# Minibinder variants against xanthine phosphoribosyltransferase

The binder covers a mixed surface of xanthine phosphoribosyltransferase, running from charged helices across exposed strands to the loops beside them. Acidic side chains and arginines lie among small nonpolar patches.

Target sequence: MKALEEKILKDGEVIGTEIVKVDGFINHRIDVKFMDEMGCEFARLFKDAKPNKILTVEASGIAIAVSSSRCFGYIPVVFAKKAAPNTMTEGAYEAEARSFTKGTVSILHVSKKHLEKGDRVLILDDFLAHGEAGLALCDIVEQAGAQVVGLGAAIEKTYQGGAERLRARGITVKSLAAIAKIEDGKVTFGESV

Starting binder, 63 residues: QERLFSKKELVRMLNILHYLYSKTRLAQRREERKGGDPKVIQALKDMVKEIDEAQKIVMKEMQ

In silico complex, binder last:
């Protein structure tokens, strides 16, 4: 999506060699019109997947999922909640997502009453880096006896290998913007696949 | 050669380790919730630690 690449260059902030901040329009302050444009692009990319449910993670993934749902005929959005380690509910599917950069672990919870056997689940999120959140959500969908019909990310860091991990599990992965390299305040985009 | 494994092989290793981590952590949390045998819980924690270290090694090789 050329418009997202241009938006990142114009309104994003690049810090060092690893950080692209999009807090000005995606994950803190939301540019609602642009968010809806991204949602329509996800709907175009995953039209043939025919999802009946969108699954994401709080907090930043929710806006993307809501805007995308409108373009899929208002299919429900479910989001995984984060909790401290050892928080347990017998009424939830659980999976862990690790941060290799922070050394922390989040336990993702999805209420069993909102994810059912036979669901066709599209997973959407703002970033795809090492793929831990995406893999955890895939594990949750499998626990429910549901099917992952695709995974979409607004921004992928291709050099961190998350898309390859997901594709090796047979997941169709599509990103609106693929960052191939970050150098001292400069972003190089690659091909989204 | 600078590398013993291809990127495809490293991705497969990561996915195997992810599977093992997830299953072992699930078992650990279930045992903790039911107040299970402390020796079993500790063994599961030790396995989680070893899997975590292996994932870090493979991730480093991919970079």
């Amino acid at each position: 999506m050329k418009a997202l690449e241009e938006k990142i260059l114009k309104d994003g902030e690049v810090i060092g060699t690893e950080i692209v901040k999009v807090d000005g329009f995606i994950n803190h302050r939301i540019d609602v019109k642009f968010m809806d444009e991204m949602g329509c692009e996800f709907a175009r990319l995953f039209k043939d997947a025919k999802p009946n449910k969108i699954l994401t993670v709080e907090a930043s993934g929710i806006a993307i999922a809501v805007s995308s749902s409108r373009c899929f005929g208002y299919i429900p959005v479910v989001f995984a909640k984060k909790a401290a380690p050892n928080t347990m509910t017998e009424g939830a599917y659980e999976a862990e997502a690790r941060s290799f950069t922070k050394g922390t672990v989040s336990i993702l919870h999805v209420s069993k009453k909102h994810l059912e056997k036979g669901d066709r689940v599209l997973i959407l999120d703002d970033f795809l880096a090492h793929g831990e959140a995406g893999l955890a959500l895939c594990d949750i969908v499998e626990q429910a006896g549901a099917q992952v019909v695709g995974l979409g990310a607004a921004i992928e860091k291709t050099y961190q290998g998350g898309a390859e991990r997901l594709r090796a599990r047979g997941i169709t992965v599509k990103s609106l913007a693929a960052i191939a390299k970050i150098e001292d305040g400069k972003v190089t985009f690659g091909e989204s696949v | 050669q600078e590398r013993l494994f291809s990127k495809k092989e490293l991705v497969r290793m990561l996915n195997i380790l992810h599977y093992l981590y997830s299953k072992t952590r699930l078992a650990q949390r279930r045992e903790e919730r039911k107040g299970g045998d402390p020796k079993v819980i500790q063994a599961l924690k030790d396995m989680v630690k070893e899997i975590d270290e292996a994932q870090k090694i493979v991730m480093k090789e991919m970079q």

Binder helix 1 passes target E164, R165, L135 and D139, crosses the strand residues E94, E96 and R98, and reaches the loop at M88. Helix 2 meets target R98, F100 and H130. All structures and outcomes here come from predicting and scoring complexes, not from measurement. Each design is made from the current lead, initially the starting binder, and compared with it.

## E32Y and Q55H

E32Y with Q55H gives a poorer predicted binder. In the current lead, binder E32 only grazes target N86, while Q55 hydrogen-bonds to target R98 and rests against F100. The variant cannot be placed reliably, so neither mutation can be singled out.

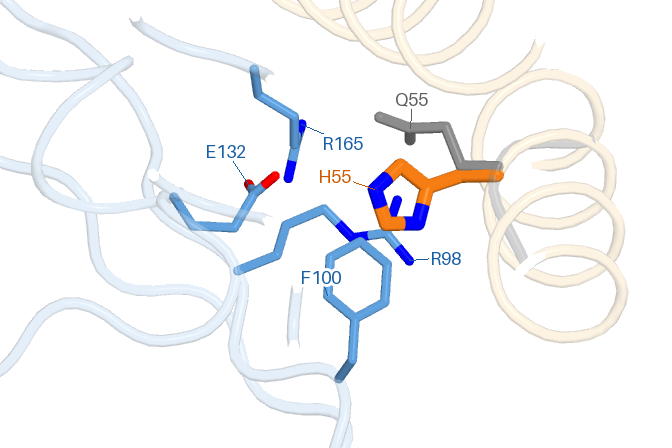
Q55H, overlaid on the current lead's pose, with the old side chain gray, the new one orange and target R98, F100, E132 and R165 blue. In every panel, a dashed line is a polar contact in that particular model; the description keeps to bonds found in a majority of the models.

## D52N and Q55R

The design carrying D52N and Q55R is far inferior by the score. Both original helix 2 residues engage target R98, D52 through a salt bridge. No dependable pose emerges, but a new positive charge beside that arginine may be repelled.

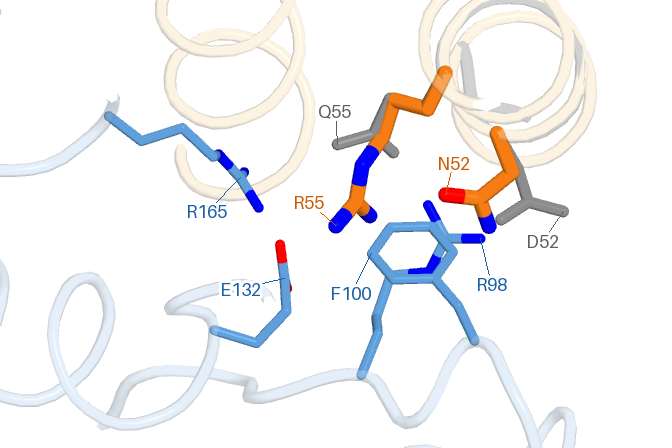
D52N and Q55R, overlaid on the current lead's pose near target R98 and F100.

## D52F

D52F alone leaves the score about level. The salt bridge to target R98 gives way to packing against R98 and F100, and binder K56 also reaches F100. The added packing plausibly offsets the lost charge pair. The current lead stays.

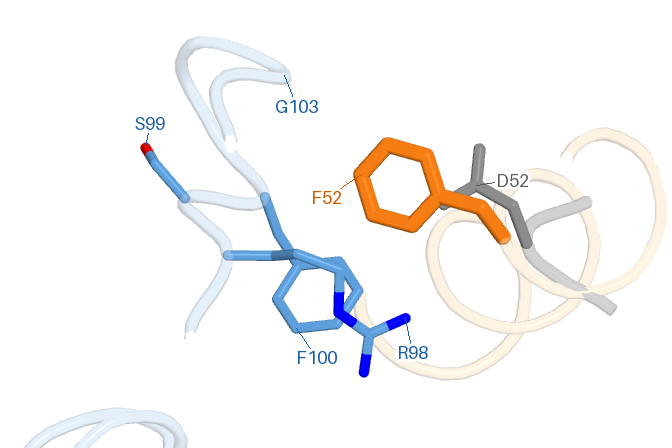
D52F beside target R98, S99 and F100.

## L14R and D52P

With L14R and D52P, the design is expected to be a much weaker binder. Binder L14 originally lies against target R165, and D52 pairs with target R98. The new pose is uncertain, although arginine facing arginine and proline within a helix are both plausible liabilities.

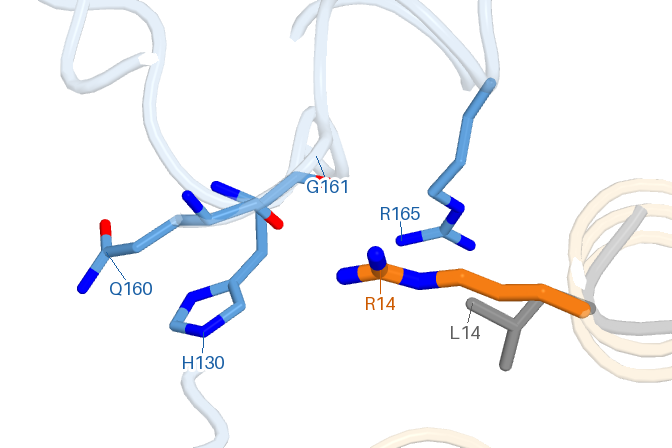
L14R, overlaid on the current lead's pose near target H130, Q160 and R165.

## D52F and Q55E

Combining D52F with Q55E makes little difference to predicted binding. Binder F52 covers target R98 and F100, while E55 takes over the salt bridge to R98. E55 also sits near the negative charge of target E132, which may cancel the benefit. The pair is not kept.

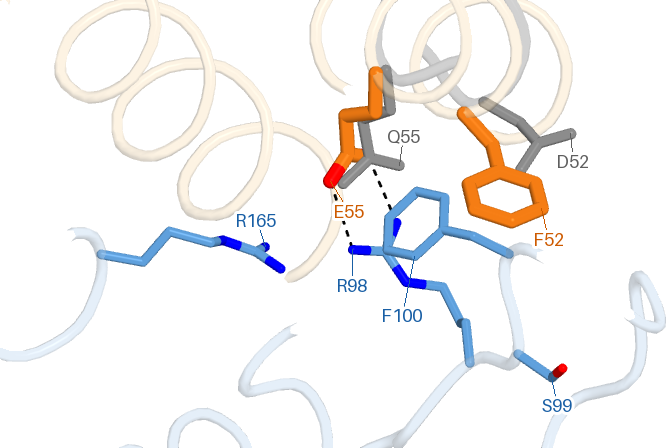
D52F and Q55E with target R98, F100 and R165.

## H18Q and Q55Y

H18Q plus Q55Y is inferior by the score. In the current lead, H18 on helix 1 touches target L135 and hydrogen-bonds to D139, while binder Q55 contacts target R98 and F100. Without a trustworthy pose, the cause remains open.

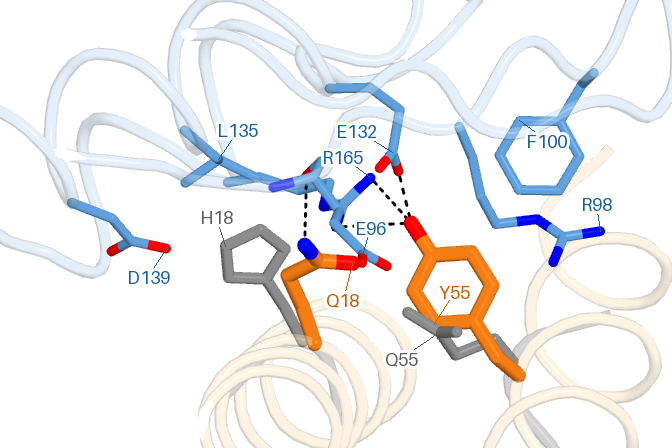
H18Q and Q55Y among target L135, D139, R98 and F100.

## H18P and Y21N

H18P and Y21N together yield a far poorer predicted binder. They replace the histidine facing target D139 and a tyrosine that hydrogen-bonds to target E96 and leans on R98. The variant's placement is unreliable; proline may distort helix 1, and asparagine may be too short to reach the strand.

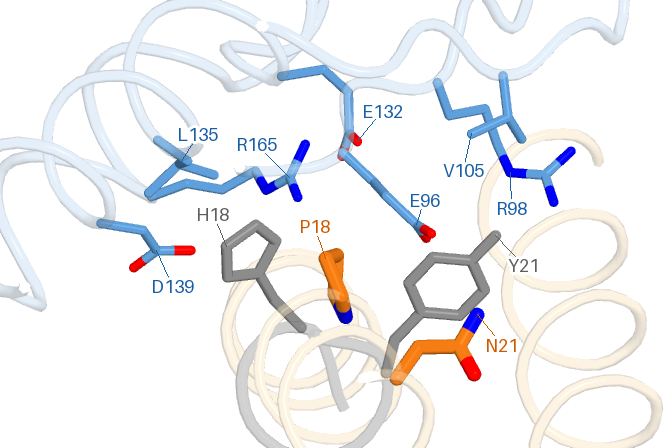
H18P and Y21N near target E96, R98, L135 and D139.

## Y21R and D52F

Pairing Y21R with D52F makes a design far superior by the score. Where binder Y21 offers a hydrogen bond to target E96, R21 forms salt bridges with both E96 and E132. Binder F52 again lies against target R98 and F100.

Since D52F alone is neutral, the gain points to R21, at least alongside F52. Its long, positive side chain appears well suited to linking the two acids. This design becomes the current lead, with both mutations carried forward.

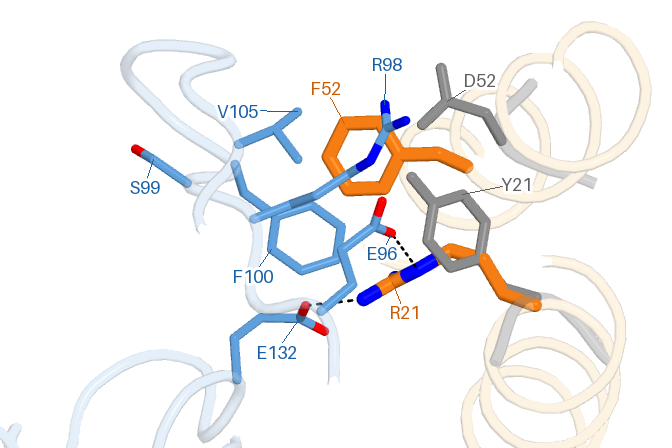
Y21R and D52F with target E96, E132, R98 and F100.

## L26Y

L26Y produces a better predicted binder. On helix 1, L26 only brushes target E94 and Q143, and Y26 makes no consistent target contact. Binder R29 loses some packing, and R25 no longer sits close to the like charge of target R98. These shifts do not clearly explain the gain. Y26 joins the current lead.

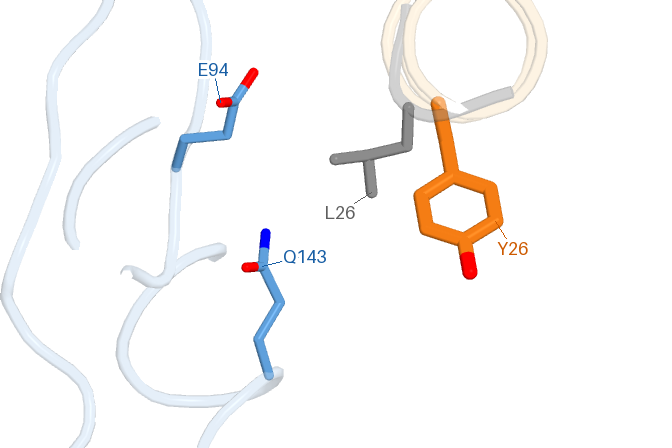
L26Y near target E94 and Q143.

## R25F

The R25F design is expected to be a stronger binder. This helix 1 position gives up a salt bridge to target E96 and instead lays a ring across A95, E96 and I107. Binder R29 and E32 also gain contact with target M88. With binder R21 already pairing with E96, covering the strands' nonpolar surface may be worth more than another charge. F25 is carried forward.

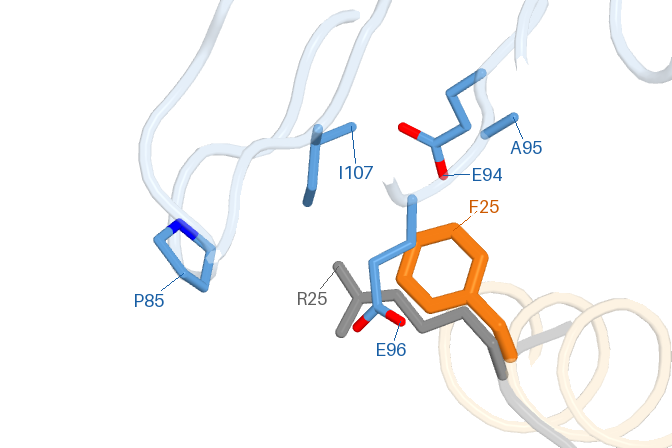
R25F against target A95, E96 and I107.

## K7Y

K7Y scores about the same as the current lead. Tyrosine, early in helix 1, preserves the packing against target E164 but loses the salt bridge, suggesting that contact matters more than charge here. K7 is retained.

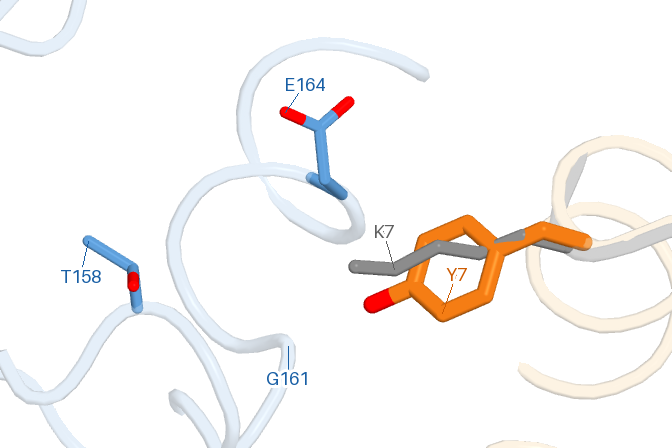
K7Y beside target T158, G161 and E164.

## H18E and K56L

A much poorer predicted binder results from H18E with K56L. Binder E18 gains a salt bridge to target R165, but loses the hydrogen bond to D139 and brings negative charge close to both D139 and E132. Binder N15 also loses its hold on target R165. L56 touches target F100 as lysine does, so repulsion at position 18 is the likelier cause, though it is not tested alone.

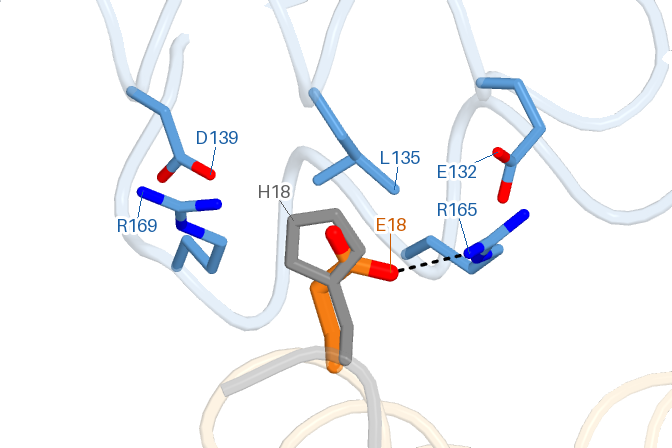
H18E among target E132, L135, D139 and R165.

## K49Y

Predicted binding is essentially unchanged by K49Y. Either side chain at this helix 2 position only skims target R98, consistent with a peripheral site. The mutation is not adopted.

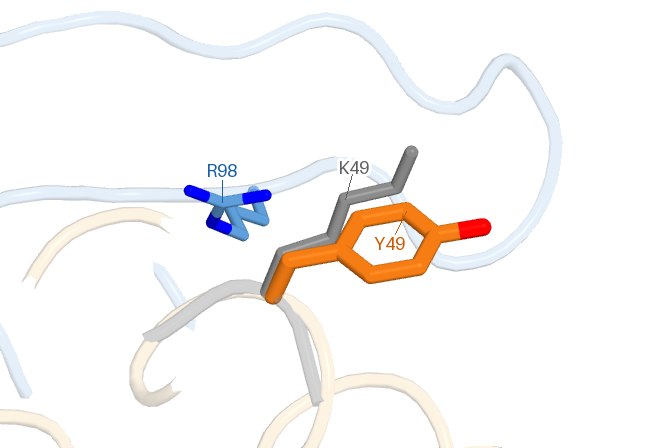
K49Y near target R98.

## R21L

R21L is inferior by the score. Leucine scarcely reaches target E96, and the salt bridges to E96 and E132 disappear. Those pairings evidently outweigh any cost of holding binder R21 near target R98 and R165, and the arginine stays.

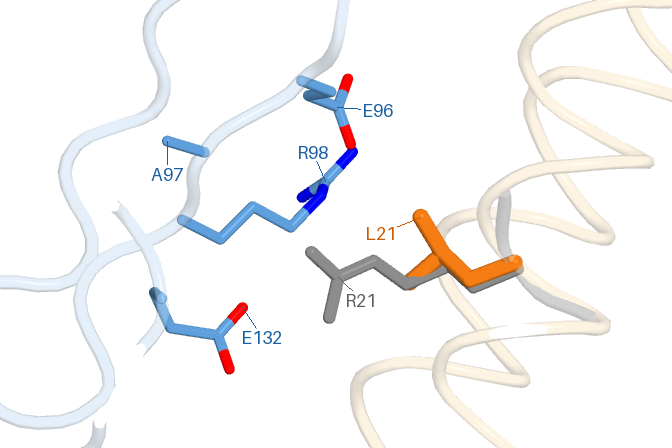
R21L with target E96, R98 and E132.

## H18I

H18I is expected to make a weaker binder. Isoleucine still contacts target L135 but cannot hydrogen-bond to D139. Along the same helix, binder N15 loses its bond to the backbone of target R165, and binder K7 and V11 lose packing against target E164. Nonpolar contact alone seems insufficient at position 18.

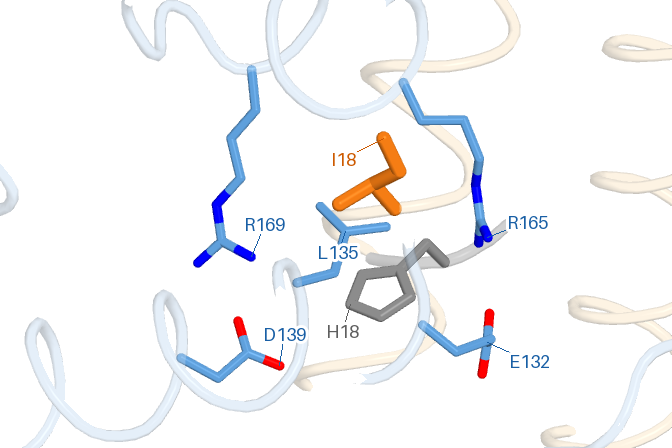
H18I beside target L135, D139 and R165.

## Q55W and Q63N

Together, Q55W and Q63N are far inferior by the score. Binder W55 keeps the contact with target F100 and adds H130 and R165. At the binder's end, residue 63 shifts its hydrogen bond from target H130 to the backbone of Y159. Meanwhile, binder F52 loses target F100. The bulky tryptophan may disturb neighboring packing, but the two mutations' effects cannot be separated.

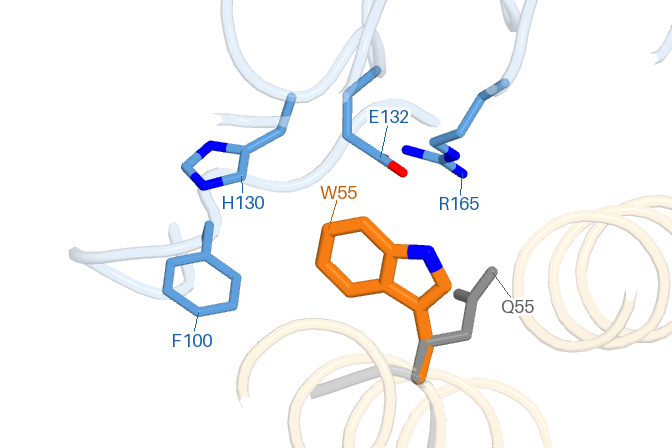
Q55W among target F100, H130, E132 and R165.

## R33Y

R33Y gives a comparable predicted binder. Tyrosine, late in helix 1, keeps the contact with target M88 and the bond to the T89 backbone, and replaces the salt bridge to E94 with a hydrogen bond and packing. Binder R29 loses contacts nearby, perhaps balancing any gain. R33 remains.

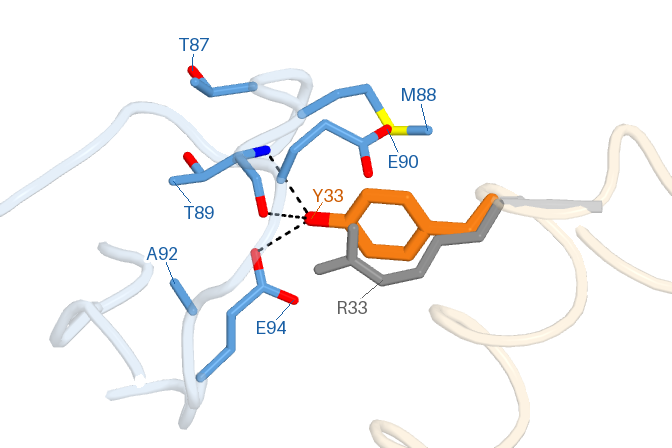
R33Y with target M88, T89 and E94.

## V11R

With V11R, the design is a poorer predicted binder. Arginine keeps valine's contact with target E164 and adds a salt bridge, but binder K7 loses both its packing and its bridge there. Binder N15 also loses its bond to the target R165 backbone. R11 appears to compete with K7 for the same partner.

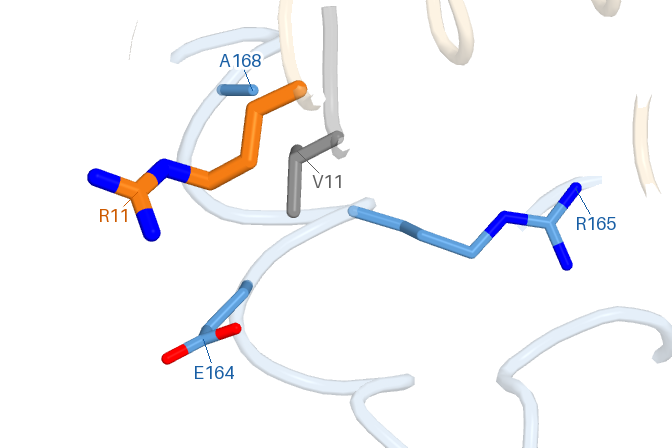
V11R near target E164, R165 and A168.

## The design with Y21R, R25F, L26Y and D52F

The best design overall carries Y21R, R25F, L26Y and D52F, and is expected to be a much stronger binder than the start. Its interface is predicted with confidence.

Final sequence: QERLFSKKELVRMLNILHYLRSKTFYAQRREERKGGDPKVIQALKDMVKEIFEAQKIVMKEMQ

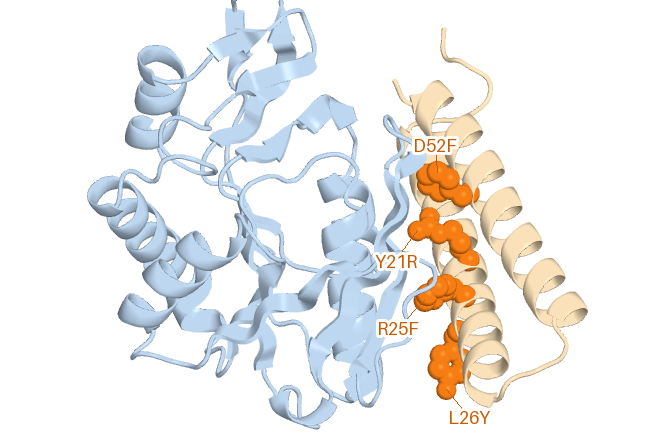
The final complex, with the target pale blue, the binder pale orange, and Y21R, R25F, L26Y and D52F as orange spheres.

## What the predictions favor

In the middle of helix 1, the predictions favor arginine at 21 between target E96 and E132, an aromatic ring at 25 over target A95 and I107, and histidine at 18, which combines packing against target L135 with a hydrogen bond to D139. Tyrosine is preferred to leucine at binder position 26 for reasons that remain unclear.

At one end of that helix, binder K7, V11, L14 and N15 hold target E164 and R165. At the other, binder R29 and R33 meet target M88 and E94. Tyrosine is tolerated at binder positions 7 and 33. On helix 2, F52, Q55, K56 and M59 gather around target F100, and position 52 scores similarly with aspartate or phenylalanine in the starting background.

The predictions argue against a purely aliphatic residue at binder position 18 or 21, and against an arginine at 11 that competes with K7. Evidence from paired mutations, which is less certain, also discourages proline within the helices, an acid at 18, arginine at 14 or 55, and aromatic side chains at 55.